Reading a minibinder interface through its variants

The starting design is a helical minibinder of 91 residues that rests its second, third and fifth helices against a mostly helical surface. That surface belongs to a reverse transcriptase zinc-binding domain-containing protein from Aegilops tauschii subsp. strangulata. All structures and binding outcomes here are predicted, not measured.

Target sequence: CLLCDQAKETIQHLLLACPFARQTWHTILDWLRMPIQAPDQEPTVMEWWLRAKEHMPLTHRKALDSIALLVPWMIWKHRNACVFDNAMPSIDSLVDRIKDEARCWAKAGAQGLRVVLPTSWDVH

Starting binder: MSLRERVREILETYPDPDDRIEAALEAAAEEARERGQPDYIFLVAAFRLQLAGAGVDPELIDEALDIIEEGGPSAAAFDRAFDRIEERRRQ

On binder helix 2, Asp18 meets the target backbone at Gln111 and Gly112, Ile21 and Leu25 lie against target Leu69, and Glu26 pairs with target Lys53. Helix 3 sets Phe42 against target Val45, Met46 and Trp49, and Phe47 against target Trp73. Helix 5 offers Asp79 to target Arg79. Every mutation is in the binder, and each variant is compared with the current lead, initially this design.

What does Leu25Tyr + Arg33Tyr do on helix 2? Predicted affinity falls, and no reliable pose emerges. Leu25 fits among target Trp49, Asp65, Ala68 and Leu69, while Arg33 only grazes target Leu50. Tyrosine may be too bulky at 25, but either mutation could be responsible.

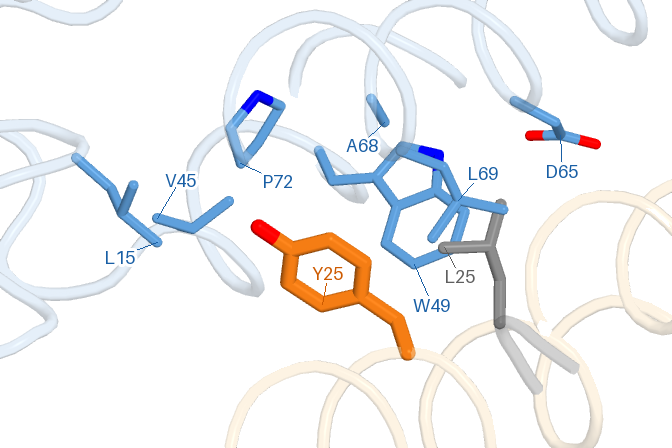
Leu25Tyr near target Trp49, Asp65 and Leu69, with the old side chain gray, the new one orange and target residues blue. These views use one predicted model apiece and draw its polar contacts as dashes; a bond that most other predictions lack is treated as absent in the text.

How does Pro17Ile + Leu25Asp compare? It is expected to be a weaker binder, with an uncertain placement. It replaces the proline resting on target Gly109 and puts a carboxylate where leucine touches target Asp65. Charge repulsion and lost hydrophobic surface are plausible costs.

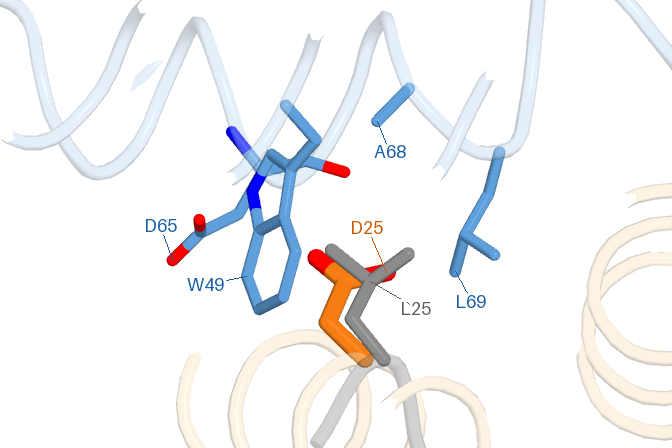
Leu25Asp among target Trp49, Asp65, Ala68 and Leu69.

What about Asp18Trp + Phe47Tyr? The pair is predicted to be damaging and yields no dependable pose. Tryptophan cannot accept hydrogen bonds as aspartate does, and tyrosine adds a polar hydroxyl to the ring lying against target Trp73. Both could contribute.

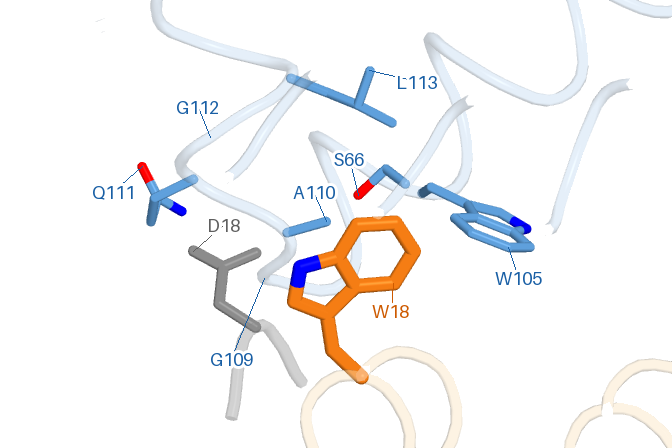
Asp18Trp, laid onto the earlier design's pose, near target Trp105, Gln111 and Gly112.

Does Asp16Ser + Ala32Leu change the picture? Predicted affinity is lower. Asp16, in a loop, skims target Gly109, and Ala32 on helix 2 sits against target Met46. Leucine might crowd that methionine, though the variant's pose is too uncertain to tell.

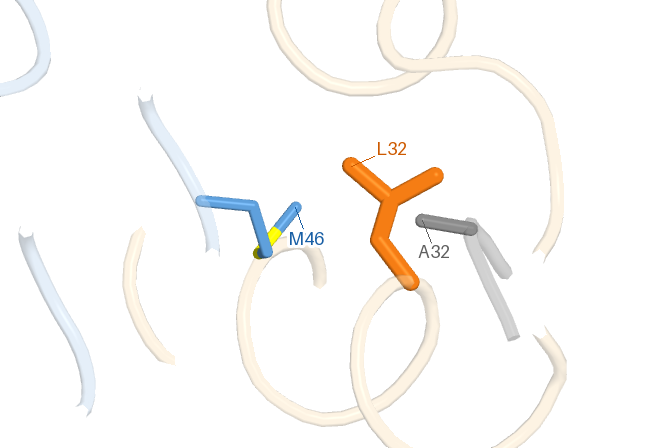
Ala32Leu, laid onto the earlier design's pose, beside target Met46.

What follows from Gln50Trp on helix 3? Predicted affinity falls. Glutamine lies against target Trp73 and Trp105, whereas the variant finds no convincing placement. Aromatic neighbors can welcome another ring, but these may leave too little room.

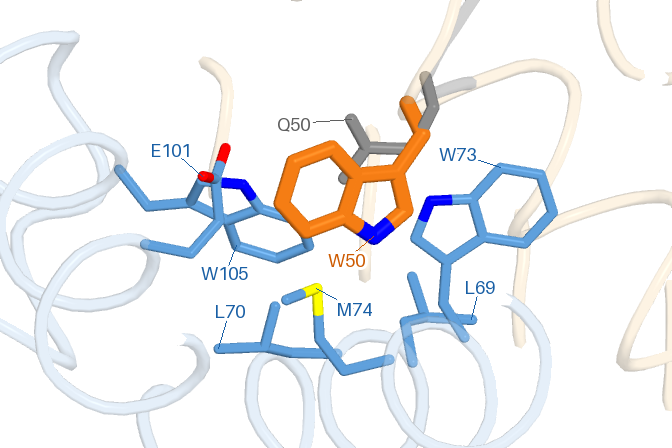
Gln50Trp near target Trp73, Glu101 and Trp105.

How does Ala75Leu fare on helix 5? Predicted affinity rises, making this the current lead. Alanine hardly reaches the target, while leucine settles against target Glu9, Ile11 and Leu14, probably covering hydrophobic surface that was left bare. Binder Phe47 also gains target Trp76, and binder Leu49 gains target Leu69, although binder Leu25 loses some packing and Asp39 loses its hydrogen bond to the backbone of target Val45.

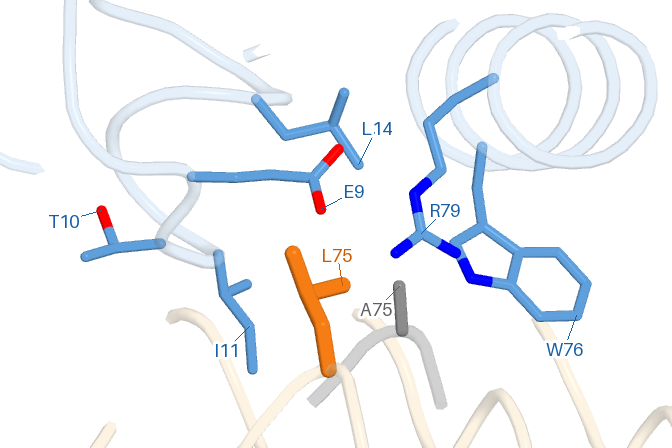
Ala75Leu beside target Glu9, Ile11 and Leu14.

Where does Asp19Ala + Leu75Met leave things? It is expected to bind more weakly. Methionine keeps leucine's partners and adds target Arg79, but alanine on helix 2 gives up a salt bridge to target Lys62. That lost charge pair is a likely cost, though the mutations are not tested separately.

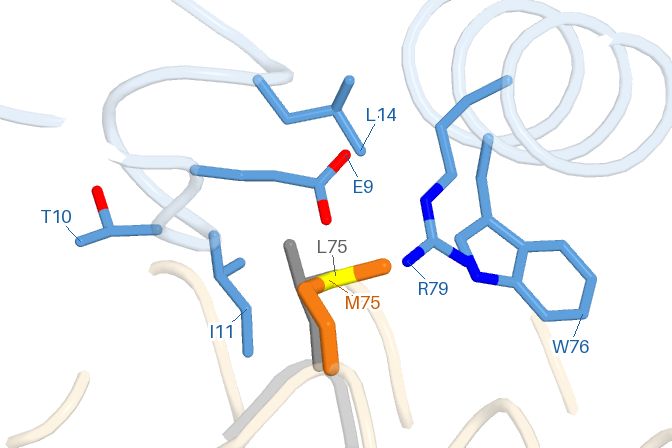
Leu75Met with target Glu9, Ile11, Leu14 and Arg79.

What does Phe47Tyr do alone? It is predicted to be damaging. The helix 3 ring keeps target Trp73 but loses Trp76, and binder Leu75 parts from target Leu14. Accommodating the hydroxyl may shift the hydrophobic packing.

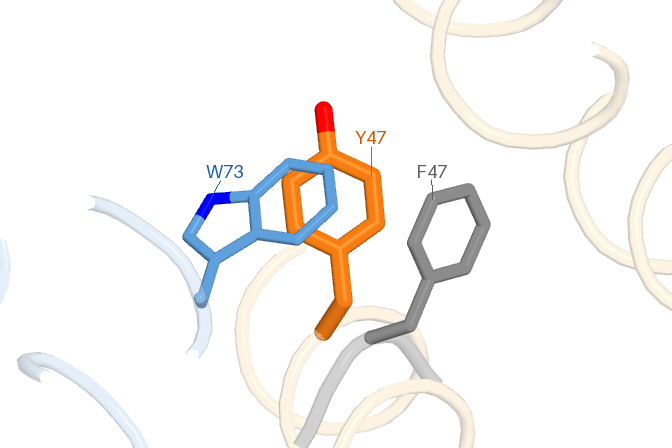
Phe47Tyr beside target Trp73, with the old binder laid onto the new pose.

And Asp18Trp alone? Predicted affinity falls sharply. Aspartate touches target Lys62 and Ala110 and hydrogen-bonds to the backbone of Gln111 and Gly112. Tryptophan spreads over target Trp105, Ala108, Gly109 and Ala110 without those bonds. The new packing apparently cannot replace a precise polar fit.

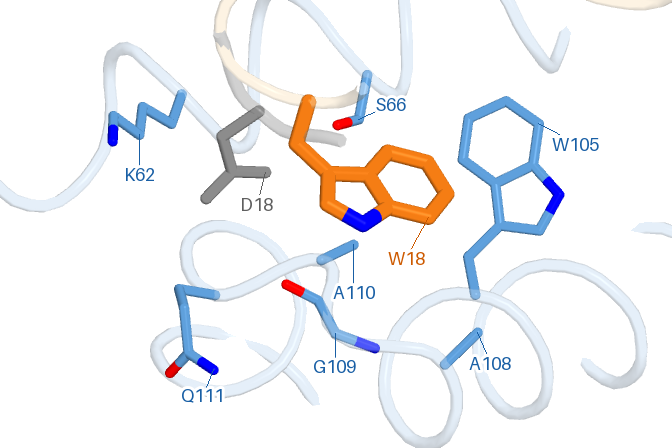
Asp18Trp among target Lys62, Trp105, Ala108, Gly109 and Ala110.

How does Asp18Leu behave? It is expected to be a much weaker binder, and its pose is unresolved. Leucine is close to aspartate in size, but its side chain forms no hydrogen bonds, suggesting that bulk alone is not the problem here.

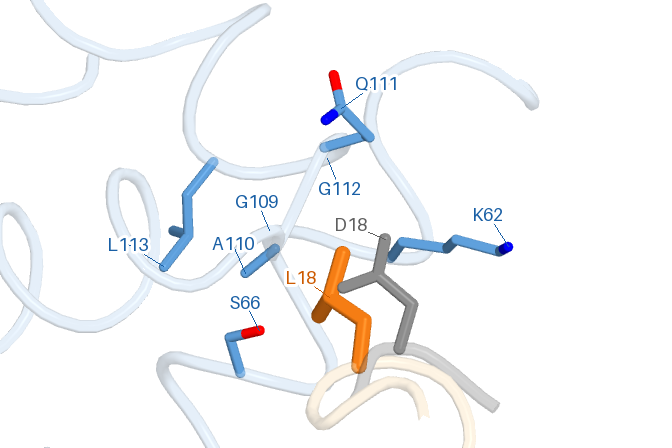
Asp18Leu near target Lys62, Gln111 and Gly112.

What comes of Phe42Trp + Phe82Tyr? Predicted affinity is higher, and both join Leu75 in the current lead. On helix 3, phenylalanine at 42 touches target Val45, Met46 and Ala68. Tryptophan keeps the first two, reaches target Trp49 and hydrogen-bonds to the Ala68 backbone, something its ring NH allows. Position 82, on helix 5, touches target Trp76 with either ring. The contacts point toward Trp42, but the credit belongs to the pair.

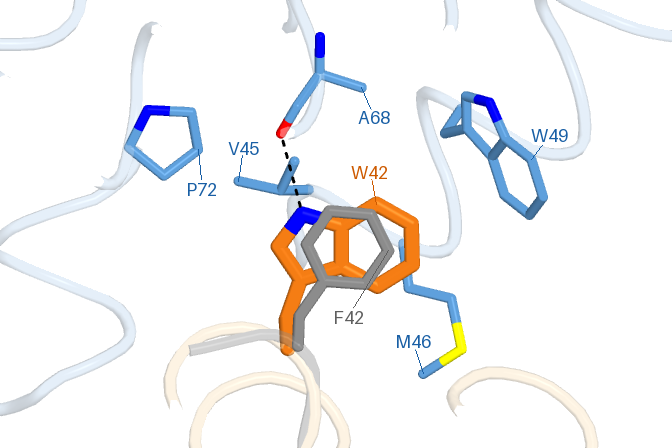
Phe42Trp among target Val45, Met46, Trp49 and Ala68.

What is the effect of Phe78Met on helix 5? Predicted affinity falls. Phenylalanine spans target Ile11 and Trp76, while methionine holds only Trp76. A broad, rigid ring seems to bridge them better than a flexible chain.

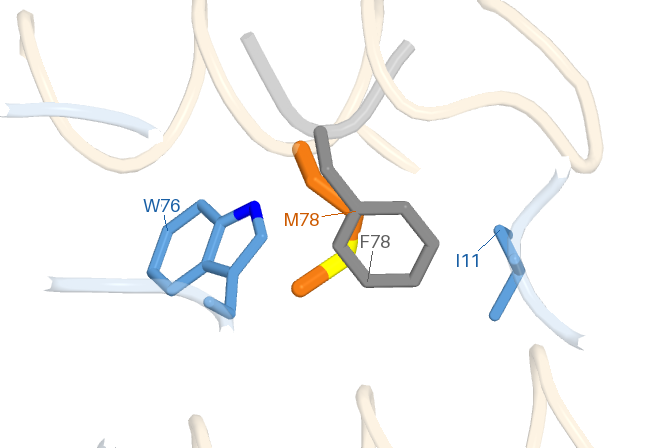
Phe78Met with target Ile11 and Trp76.

Does Ser74Asn matter? It is predicted to be tolerated, with about the same affinity, and is not carried forward. Either small polar residue merely brushes target Ile11 from this binder loop, which probably explains the indifference.

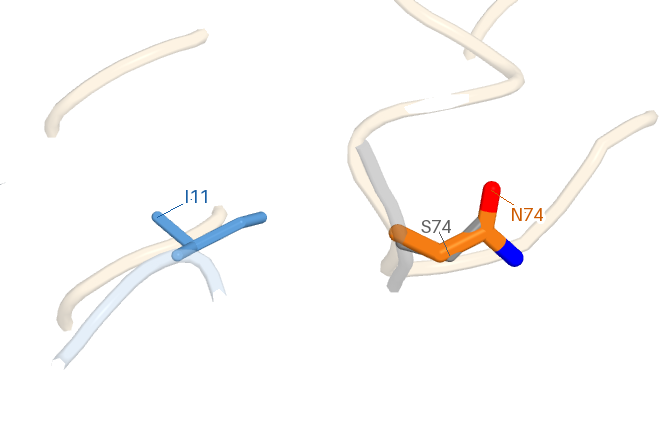
Ser74Asn beside target Ile11.

What happens with Asp18Glu + Trp42Ser? Predicted affinity is far lower, and no trustworthy pose remains. Glutamate keeps the charge but may overshoot the target backbone at Gln111 and Gly112, while serine removes the ring lying against target Val45, Met46 and Trp49. Their shares of the loss cannot be separated.

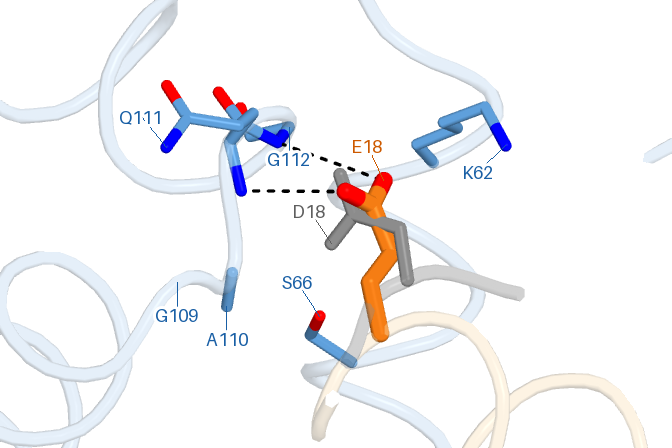
Asp18Glu near target Lys62, Gln111 and Gly112.

How about Pro17Met + Asp39Gln? Predicted affinity is essentially unchanged, so the current lead stays. Methionine extends beyond target Gly109 to Trp105, Ala108 and Ala110. On helix 3, glutamine adds target Leu15 and hydrogen bonds to the backbone of target Gln12 and Val45. The added contacts bring no evident benefit, perhaps because ordering flexible side chains has its own cost.

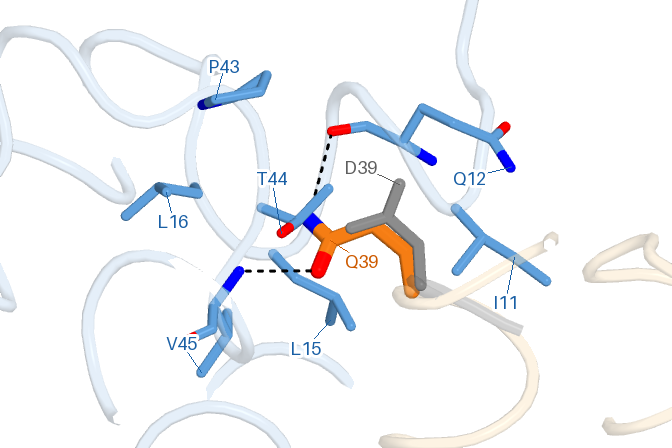
Asp39Gln among target Gln12, Leu15, Thr44 and Val45.

What does Ala45Val do on helix 3? It is predicted to be advantageous and enters the current lead. Both residues only graze target Leu69, so direct contact does not explain the result. Binder Trp42 gains packing against target Ala68 while binder Ala46 loses target Trp73, hinting at an indirect adjustment of the helix.

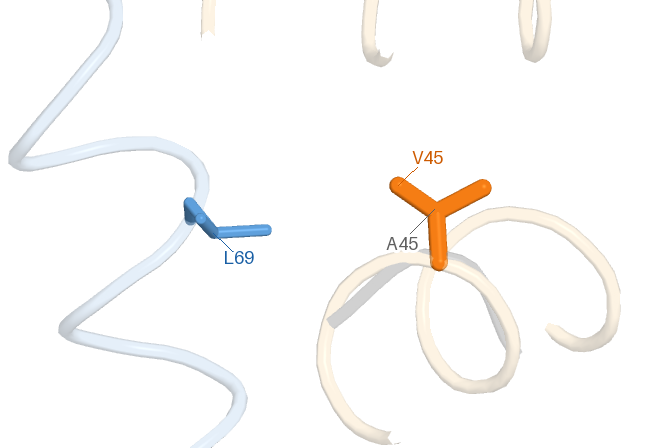
Ala45Val beside target Leu69.

How does the interface take Leu75Asp? Predicted affinity falls. Leucine's packing against target Glu9, Ile11 and Leu14 gives way to a negative charge close to Glu9, and binder Phe47 loses target Trp76. Repulsion and uncovered hydrophobic surface probably both count.

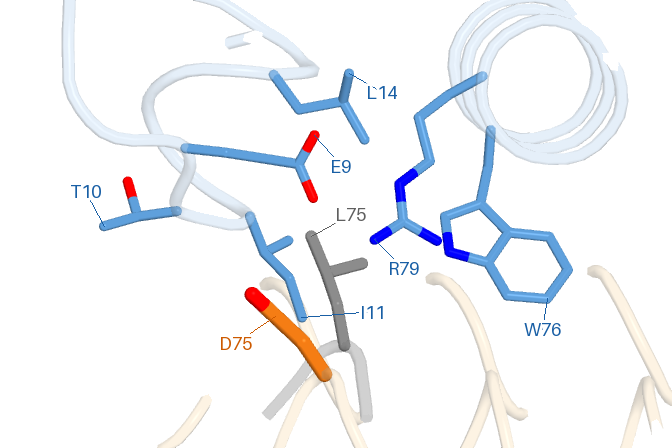
Leu75Asp near target Glu9, Ile11 and Leu14.

What results from Glu22Tyr + Leu49Gln? The variant is expected to be a weaker binder. On helix 2, tyrosine removes a like charge near target Asp65 and touches target Trp49. On helix 3, glutamine still meets target Leu69, but with a polar side chain. That mismatch may outweigh any relief from repulsion, though neither mutation is isolated.

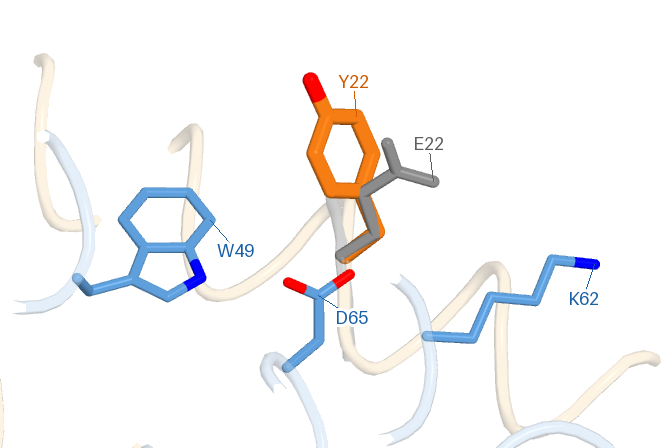
Glu22Tyr with target Trp49, Lys62 and Asp65.

What does Ala28Leu do on helix 2? It is predicted to be damaging. Leucine, like alanine, scarcely reaches target Met46, while binder Ala46 and Leu49 lose target Leu69 and binder Leu25 gains it. The extra bulk may disturb how the binder's helices sit together.

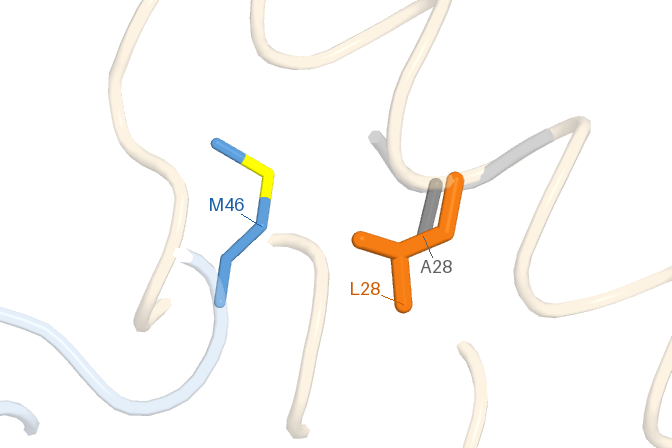
Ala28Leu beside target Met46.

The best design overall carries Phe42Trp + Ala45Val + Ala75Leu + Phe82Tyr. Its predicted affinity is far higher than that of the start, and its interface is modelled with confidence.

Final binder: MSLRERVREILETYPDPDDRIEAALEAAAEEARERGQPDYIWLVVAFRLQLAGAGVDPELIDEALDIIEEGGPSLAAFDRAYDRIEERRRQ

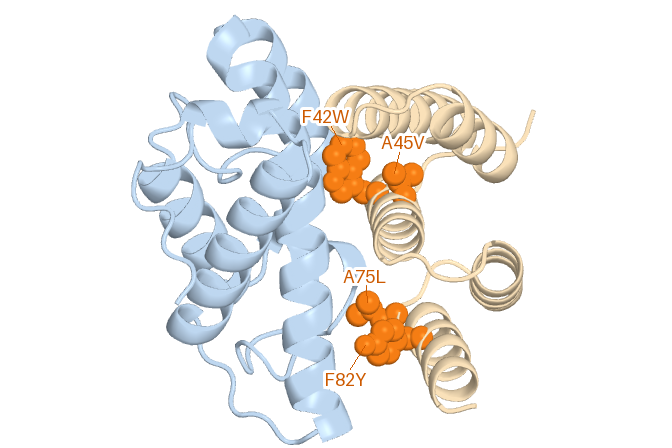
The whole final complex, with the target pale blue, the binder pale orange and side chains that differ from the start as orange spheres.

The predictions favor a polar anchor alongside closely fitted hydrophobic packing. On binder helix 2, that means aspartate at 18 for the target backbone at Gln111 and Gly112. Paired mutations also suggest keeping Asp19 for target Lys62 and Leu25 for target Trp49. Helix 3 does best with tryptophan at 42, valine at 45, phenylalanine at 47 against target Trp73 and Trp76, glutamine at 50, and probably leucine at 49. Helix 5 favors leucine at 75 and phenylalanine at 78 around target Ile11, with Tyr82 supported only together with Trp42.

The predictions argue against hydrophobic replacements at binder position 18, negative charge at 75 and probably 25, a hydroxyl on the ring at 47, and extra bulk at 28 or 50. They favor side chains that match the local shape and polarity over those that simply touch more of the target.